The nanobody covered a mixed surface on the DUF982 domain-containing protein from Mesorhizobium: the N-terminal loop, a patch of strand with charged residues nearby, and a later loop leading into a largely hydrophobic helix. Nothing was measured at the bench; all structures and effects on binding were computed predictions.

Target sequence: MTAFMPVTLRFCDNKTMLVGSVADAAMALRHQWPDKTAPGYLEAARLVRLAVEGTCCPRPAFEAFREAARQQGILVAKPRSRAHEWLDAAASP

Starting nanobody: QVQLQESGGGLVQPGSSLRLSCAASGFTSDFAFMHWVRQAPGKGPEWVSIISSRDGSTNYATSVKGRFSISRDNPSKTLYLQMNSLRPEDSAVYYCAREEYIYTGGGYYEYSGLYRGQGTQVTVSS

In silico complex, binder last:
Amino acid sequence: MTAFMPVTLRFCDNKTMLVGSVADAAMALRHQWPDKTAPGYLEAARLVRLAVEGTCCPRPAFEAFREAARQQGILVAKPRSRAHEWLDAAASP
Amino acid sequence: QVQLQESGGGLVQPGSSLRLSCAASGFTSDFAFMHWVRQAPGKGPEWVSIISSRDGSTNYATSVKGRFSISRDNPSKTLYLQMNSLRPEDSAVYYCAREEYIYTGGGYYEYSGLYRGQGTQVTVSS
Repeated sequence: MTAFMPVTLRFCDNKTMLVGSVADAAMALRHQWPDKTAPGYLEAARLVRLAVEGTCCPRPAFEAFREAARQQGILVAKPRSRAHEWLDAAASP
Repeated sequence: QVQLQESGGGLVQPGSSLRLSCAASGFTSDFAFMHWVRQAPGKGPEWVSIISSRDGSTNYATSVKGRFSISRDNPSKTLYLQMNSLRPEDSAVYYCAREEYIYTGGGYYEYSGLYRGQGTQVTVSS
């Protein structure tokens, strides 16, 4: 199973989840999102389902999931520190 | 109190292998995502690899895929990077970094912090 840099989500019911794989993303999509009809959510759900089924492409699925979470404001911000900035810079092209 | 200490760096010839270690102390949780990041002089940091302590899943930068292997020993909380077929371009200071999470029950985790060590120098030269 492919690991991704993990993100933490906080859902509308205040539950939190650590997501570091497409399997995690599939479970997270079942939680209390603000809008399960948003185009970004629907695209993430489609891609994550295909990735879990082994049909296609874990990285695009995870990226779509993360963007959907960001767009809906449920992506928990980590504290800004020099270490976080350093790690973020390392992971960016 | 909380500490990461890298070791195992050195001066080696191209084509050689080297194994880096990262010893963790003072951490109270076994739930982490651990990274190797390297930085050559005058360049920005470059992410190398990740491993999840939760399920052992891994990933690698394309520049090292197939040559480097990340692993961990859960009892000792030690992270390893096996580096094979080393090239001069791999010369850098190698850092380990630990994203720590606390399990809060019911399958949920809370972010606790990000920690990094002081680095170990790897030099690949003829």

At the start, CDR2 lay along the target's N-terminus, while CDR3 reached from target Lys15 and Leu18 to Lys78 and His84. Framework residues covered Trp86 and Ala90 of the target helix. Each round edited the parent, meaning the best design so far.

## Round 1: N59L

The CDR2 edit N59L was predicted to weaken binding greatly. Binder Asn59 had hydrogen-bonded to the backbone of target Ala3, and the variant could not be placed reliably. Leucine is similar in size but has no side-chain amide, which suggests that the hydrogen bond mattered.

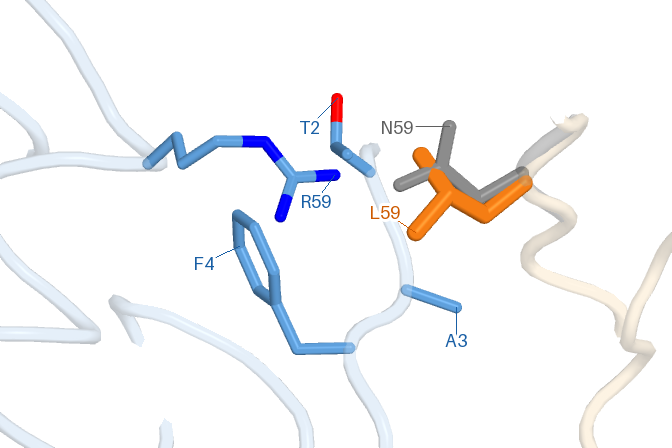
N59L laid onto the parent's pose, with the old side chain gray, the new one orange, and target Thr2, Ala3, Phe4 and Arg59 blue. In every panel, a dashed line is a polar contact in that particular model; only those that persist from model to model count as bonds in the text.

## Round 2: S57W/E99S/L114T

S57W/E99S/L114T underperformed the parent in silico by a wide margin. In CDR2, Ser57 had rested against target Met1 and Ala3. In CDR3, Glu99 had formed a salt bridge with target Lys78, and Leu114 had covered target Ala83, His84 and Leu87. No dependable pose emerged, so added bulk, lost charge and reduced hydrophobic surface all remained possible causes.

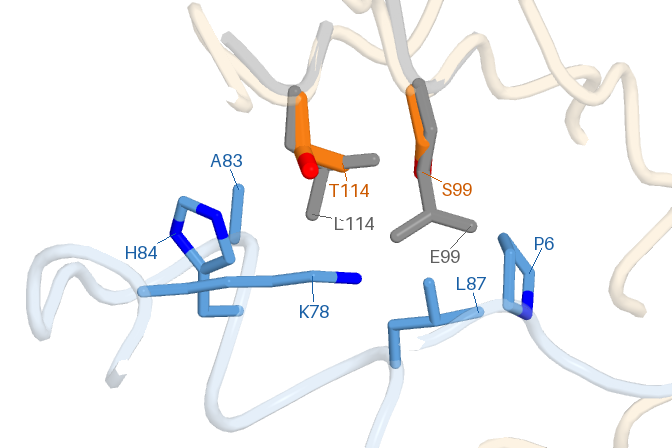
L114T and E99S laid onto the parent's pose, near target Lys78, Ala83, His84 and Leu87.

## Round 3: Y109H

The predicted effect of Y109H in CDR3 was neutral, and the parent was retained. Tyrosine had leaned on target Leu18, whereas histidine found no lasting partner, and binder Tyr108 lost target Met17. These contacts apparently contributed little.

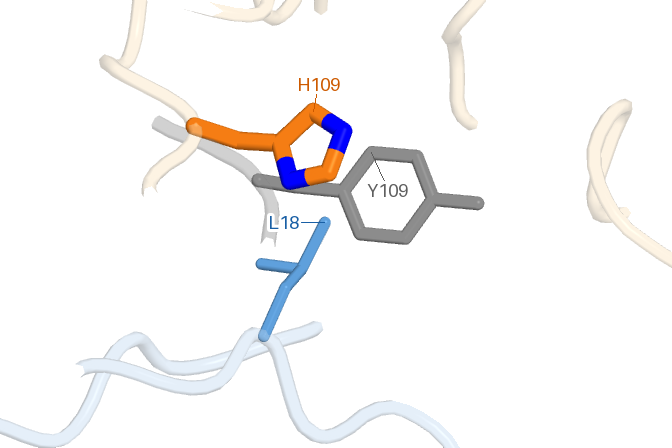
Y109H beside target Leu18.

## Round 4: S57M/N59Y/Y108H

The S57M/N59Y/Y108H variant was predicted to bind more weakly. Binder Met57 left target Met1 and Ala3, and binder Tyr59 replaced the hydrogen bond to Ala3 with packing against target Thr2 and Gly20. His108 in CDR3 hydrogen-bonded to the backbone of target Thr16, but binder Arg54 lost its salt bridge to target Asp24. A disturbed CDR2 plausibly explained the decline, though no single edit could be blamed.

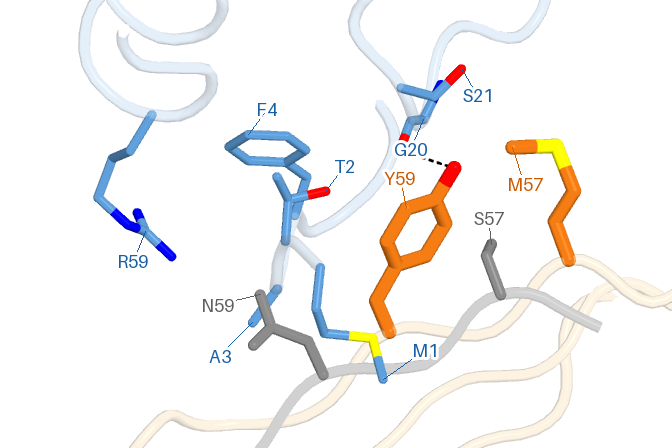
N59Y and S57M near target Met1, Thr2, Ala3, Gly20 and Ser21.

## Round 5: E99I

E99I was predicted to destabilize the complex severely. The binder's glutamate had paired with target Lys78 and touched target Leu87; with isoleucine, the binding pose became uncertain. A hydrocarbon side chain could suit the leucine but cannot balance the lysine's charge, so the salt bridge was probably the important loss.

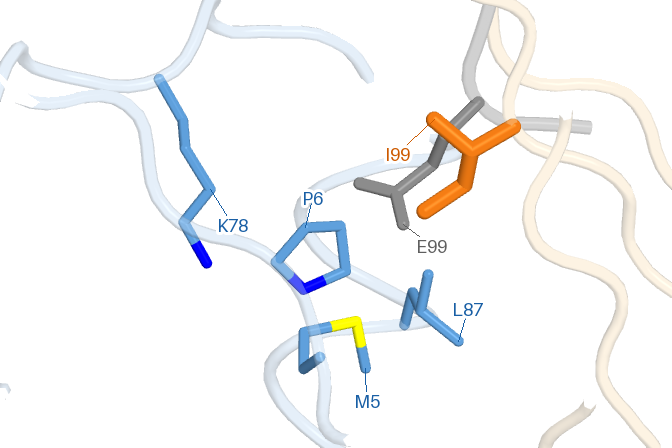
E99I among target Met5, Pro6, Lys78 and Leu87.

## Round 6: R54L

R54L in CDR2 had a strongly negative predicted effect. Arginine had donated a hydrogen bond to the backbone of target Leu18 and formed a salt bridge with target Asp24. A leucine side chain can do neither, which may be why the variant had no well-defined placement.

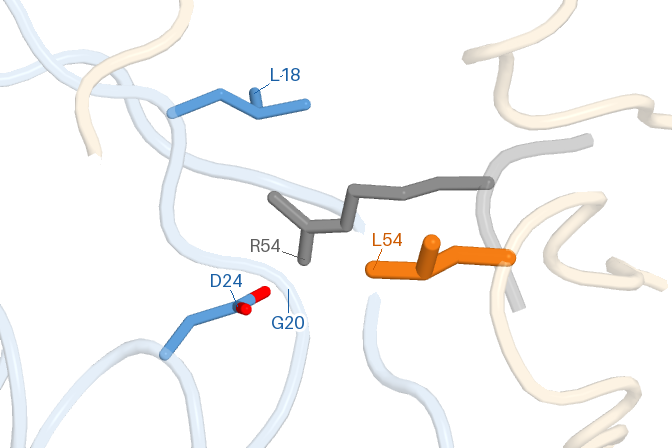
R54L near target Leu18, Gly20 and Asp24.

## Round 7: F33Y

F33Y in CDR1 outperformed the parent in silico and was carried forward. Both rings lay against target Pro6 and Leu18, so these contacts did not explain the gain. The added hydroxyl may have suited a partly exposed position while leaving the aromatic packing intact.

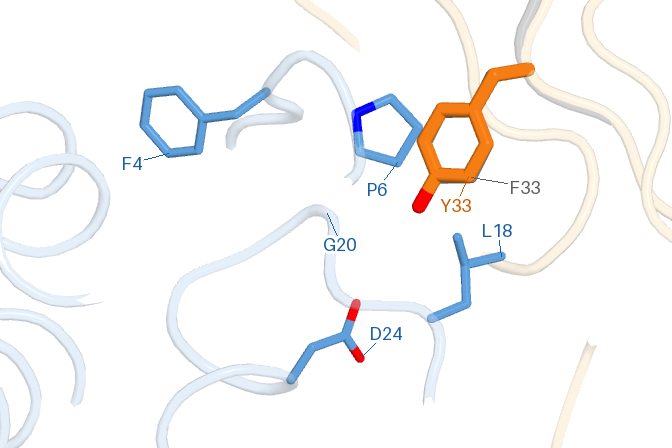
F33Y with target Pro6, Leu18 and Gly20.

## Round 8: F31V

F31V, also in CDR1, was predicted to strengthen binding and joined the parent. Phenylalanine had made no consistent contact, and valine only grazed target Leu18. Elsewhere, the backbone of binder Tyr109 gained a hydrogen bond to target Thr16. The benefit may have been indirect, with a smaller side chain letting the loops settle.

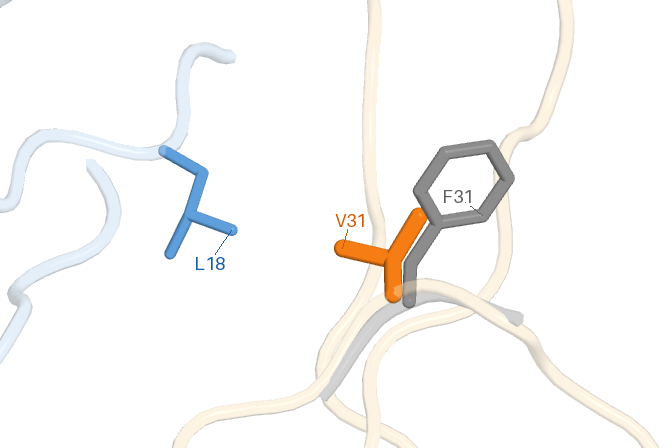
F31V beside target Leu18.

## Round 9: I50V

With I50V in CDR2, the nanobody was predicted to bind far more weakly. Isoleucine had packed against target Ala3, which valine scarcely reached. Binder Tyr108 gained target His31, but binder Tyr33 lost target Gly20, binder Asn59 lost target Thr2, and the new hydrogen bond to target Thr16 disappeared. Removing one carbon seemingly changed how the nanobody was seated.

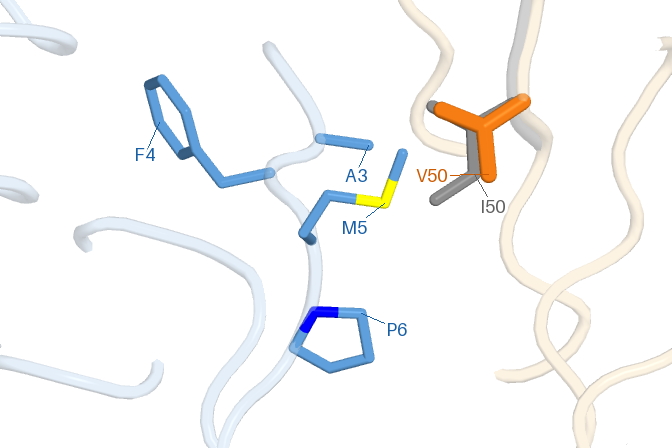
I50V against target Ala3, Phe4, Met5 and Pro6.

## Round 10: R54K/Y108G/Y111P

The predicted effect of R54K/Y108G/Y111P was positive, and all three edits were kept. Binder Lys54 preserved arginine's bonds to target Asp24 and the Leu18 backbone. In CDR3, Gly108 gave up most of the packing against target Lys15 and Thr16. Binder Pro111 stayed on target Lys78 and Pro79, exchanging target His84 for Thr8.

Binder Glu110 also gained a salt bridge to target Arg10, although binder Asp55 came close to the like charge of target Asp24. Glycine and proline alter backbone preferences, so a reshaped CDR3 was a plausible cause, but the edits were not separated.

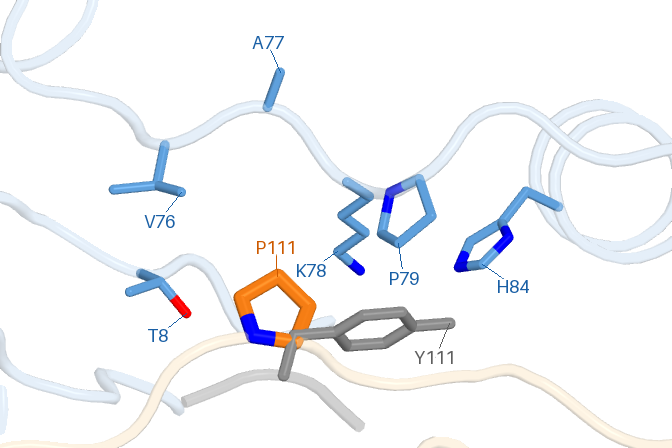
Y111P near target Thr8, Lys78, Pro79 and His84.

## Round 11: G108Y/L114D

G108Y/L114D was predicted to weaken binding sharply. The restored binder Tyr108 again covered target Lys15 and Thr16. Binder Asp114 left target Leu87 but made a salt bridge with target Lys78 and a hydrogen bond with target His84. Meanwhile, binder Pro45, Ile50 and Ala97 lost target Ala89, Met5 and Trp86, respectively. The new polar bonds may not have repaid the looser packing and the cost of stripping water from a carboxylate, though either edit could have been responsible.

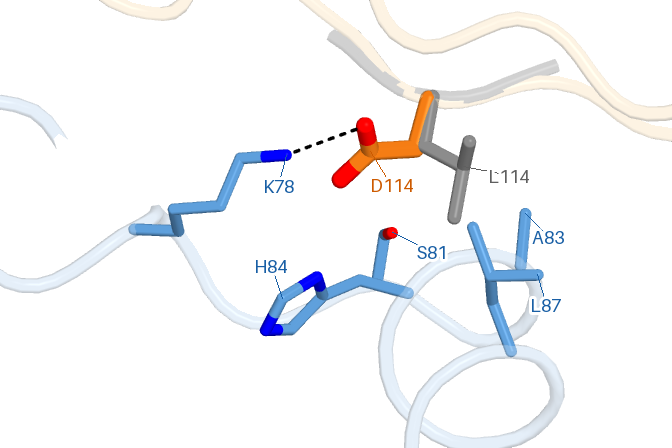
L114D among target Lys78, Ala83, His84 and Leu87.

## Round 12: T58R/L114V

T58R/L114V was predicted to stabilize the complex, and the variant became the parent. Like threonine, binder Arg58 paired with target Met1 and Ala3 through backbone hydrogen bonds. Binder Val114 kept target Ala83 and His84 but lost Leu87, so that loss alone was unlikely to explain round 11. Binder Pro111 gained target Val76, perhaps reflecting a closer CDR3 fit, but neither edit could be credited individually.

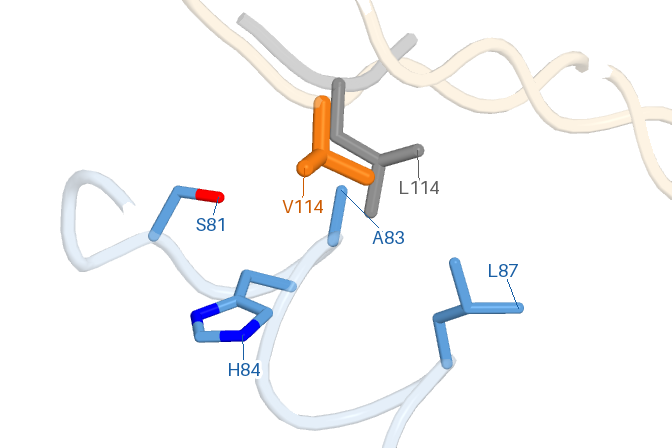
L114V near target Ser81, Ala83, His84 and Leu87.

## Round 13: Y101M

In silico, the CDR3 edit Y101M underperformed markedly. Methionine kept tyrosine's contact with target Leu18 and added target Thr8, while packing elsewhere showed both gains and losses. Binder Lys54 lost its hydrogen bond to the Leu18 backbone, and binder Glu99 slipped off target Leu87. The rigid ring may have supported these interactions in a way a flexible chain could not.

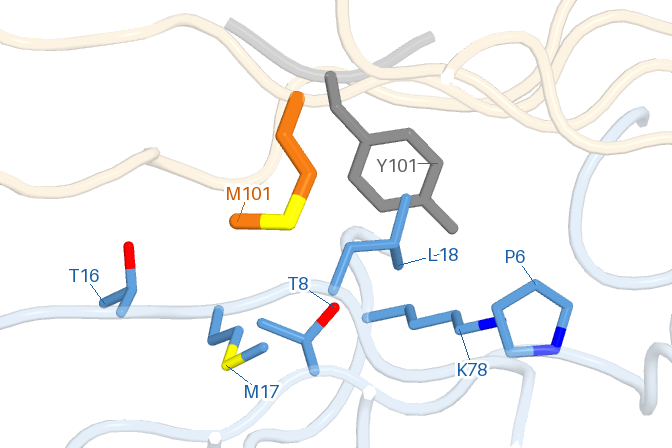
Y101M with target Pro6, Thr8, Leu18 and Lys78.

## Round 14: Y115L

Y115L left predicted binding essentially unchanged and was not adopted. This CDR3 tyrosine had only brushed target Ala83, and leucine made no persistent contact. Despite shifts elsewhere, including a new hydrogen bond from binder Thr104 to target Thr16, the position appeared peripheral.

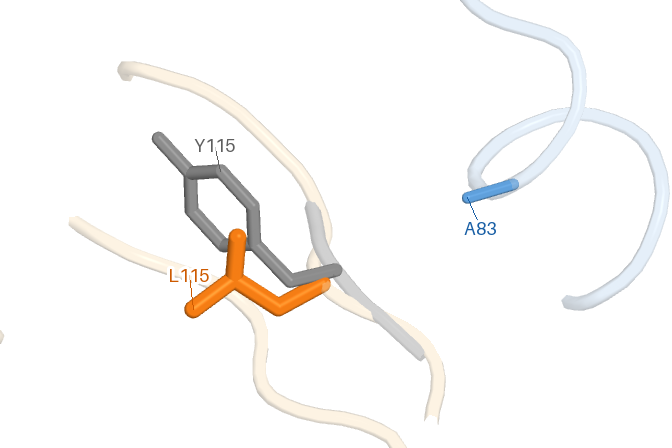
Y115L beside target Ala83.

## Round 15: Y33L/R58K/Y109M

Y33L/R58K/Y109M was predicted to destabilize the complex greatly, and it gave no trustworthy pose. Binder Arg58 and Tyr109 had bonded through their backbones, whereas binder Tyr33 had packed against target Pro6, Leu18 and Gly20. Loss of that flat ring was therefore the likeliest cause, although it was not tested alone.

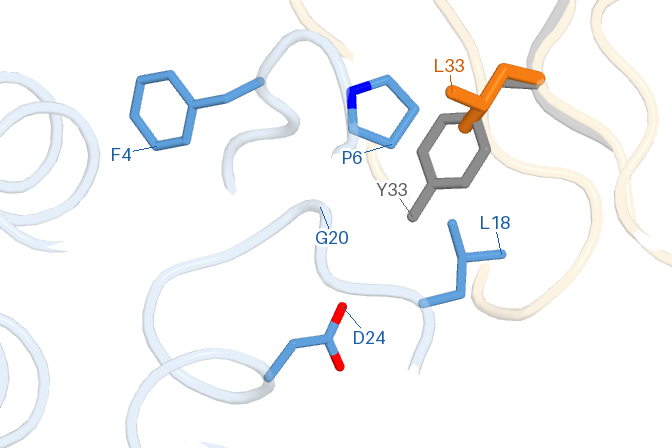
Y33L laid onto the parent's pose, near target Pro6, Leu18 and Gly20.

## Round 16: R58H

R58H performed on a par with the parent in silico, and arginine stayed. Histidine made the same backbone hydrogen bonds to target Met1 and Ala3, as expected of a pairing that does not use the side chain.

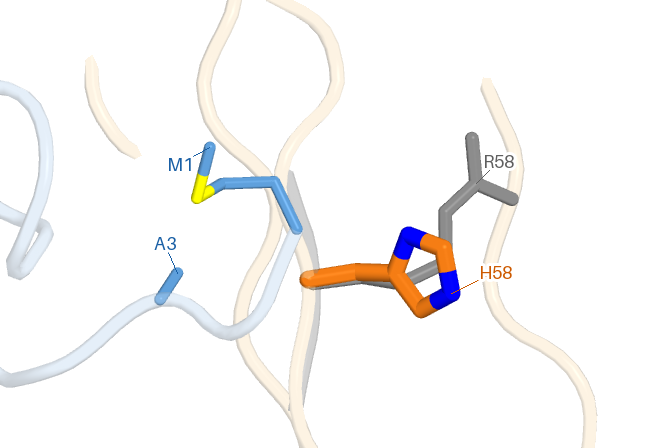
R58H alongside target Met1 and Ala3.

## Round 17: S57G/G108R/Y109R

For S57G/G108R/Y109R, the predicted effect was negative. Binder Gly57 retained little of serine's contact with target Met1 and Ala3. Binder Arg109 kept the backbone hydrogen bond to target Thr16, while binder Arg108 reached target Asn14 and Thr16 but lay close to target Arg10. Charge repulsion, thinner CDR2 packing or both may have outweighed the added contacts.

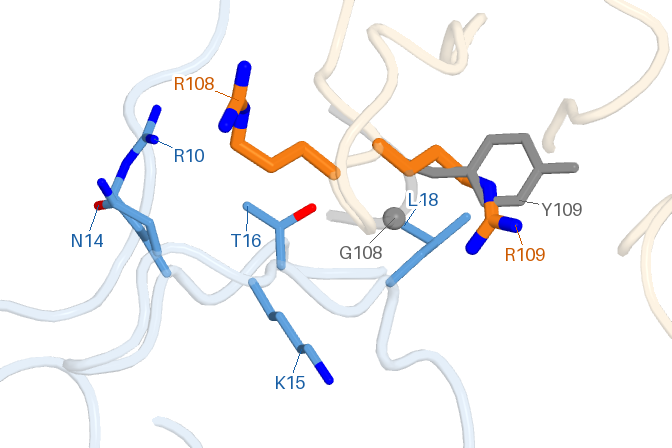
G108R and Y109R near target Arg10, Asn14, Thr16 and Leu18.

## What the target favored

The best design came from round 12 and carried F31V/F33Y/R54K/T58R/Y108G/Y111P/L114V. It was predicted to bind far more tightly than the starting nanobody, with a confidently modelled interface.

Final nanobody: QVQLQESGGGLVQPGSSLRLSCAASGFTSDVAYMHWVRQAPGKGPEWVSIISSKDGSRNYATSVKGRFSISRDNPSKTLYLQMNSLRPEDSAVYYCAREEYIYTGGGGYEPSGVYRGQGTQVTVSS

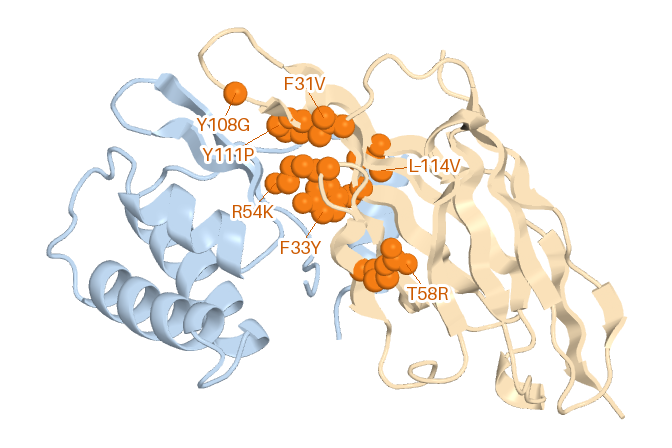
The final complex, with the target pale blue, the binder pale orange and the side chains that differ from the start as orange spheres.

The predictions favored three polar anchors on the binder: lysine or arginine at 54 for target Asp24 and the Leu18 backbone, Asn59 for the backbone of target Ala3, and Glu99 for target Lys78. They also favored binder Tyr33 and Tyr101 around target Leu18, and binder Ile50 against target Ala3. Framework Val37, Pro45, Trp47, Tyr95 and Arg116 covered the target helix but were never varied.

Valine was preferred to phenylalanine at binder position 31, and Gly108, Pro111 and Val114 belonged to favorable combinations. Binder positions 58, 109 and 115 tolerated substitution. The predictions argued against making the polar anchors hydrophobic, shortening binder Ile50 or removing the rings beside target Leu18. Less certainly, they disfavored aspartate at binder position 114 and a positive charge near target Arg10.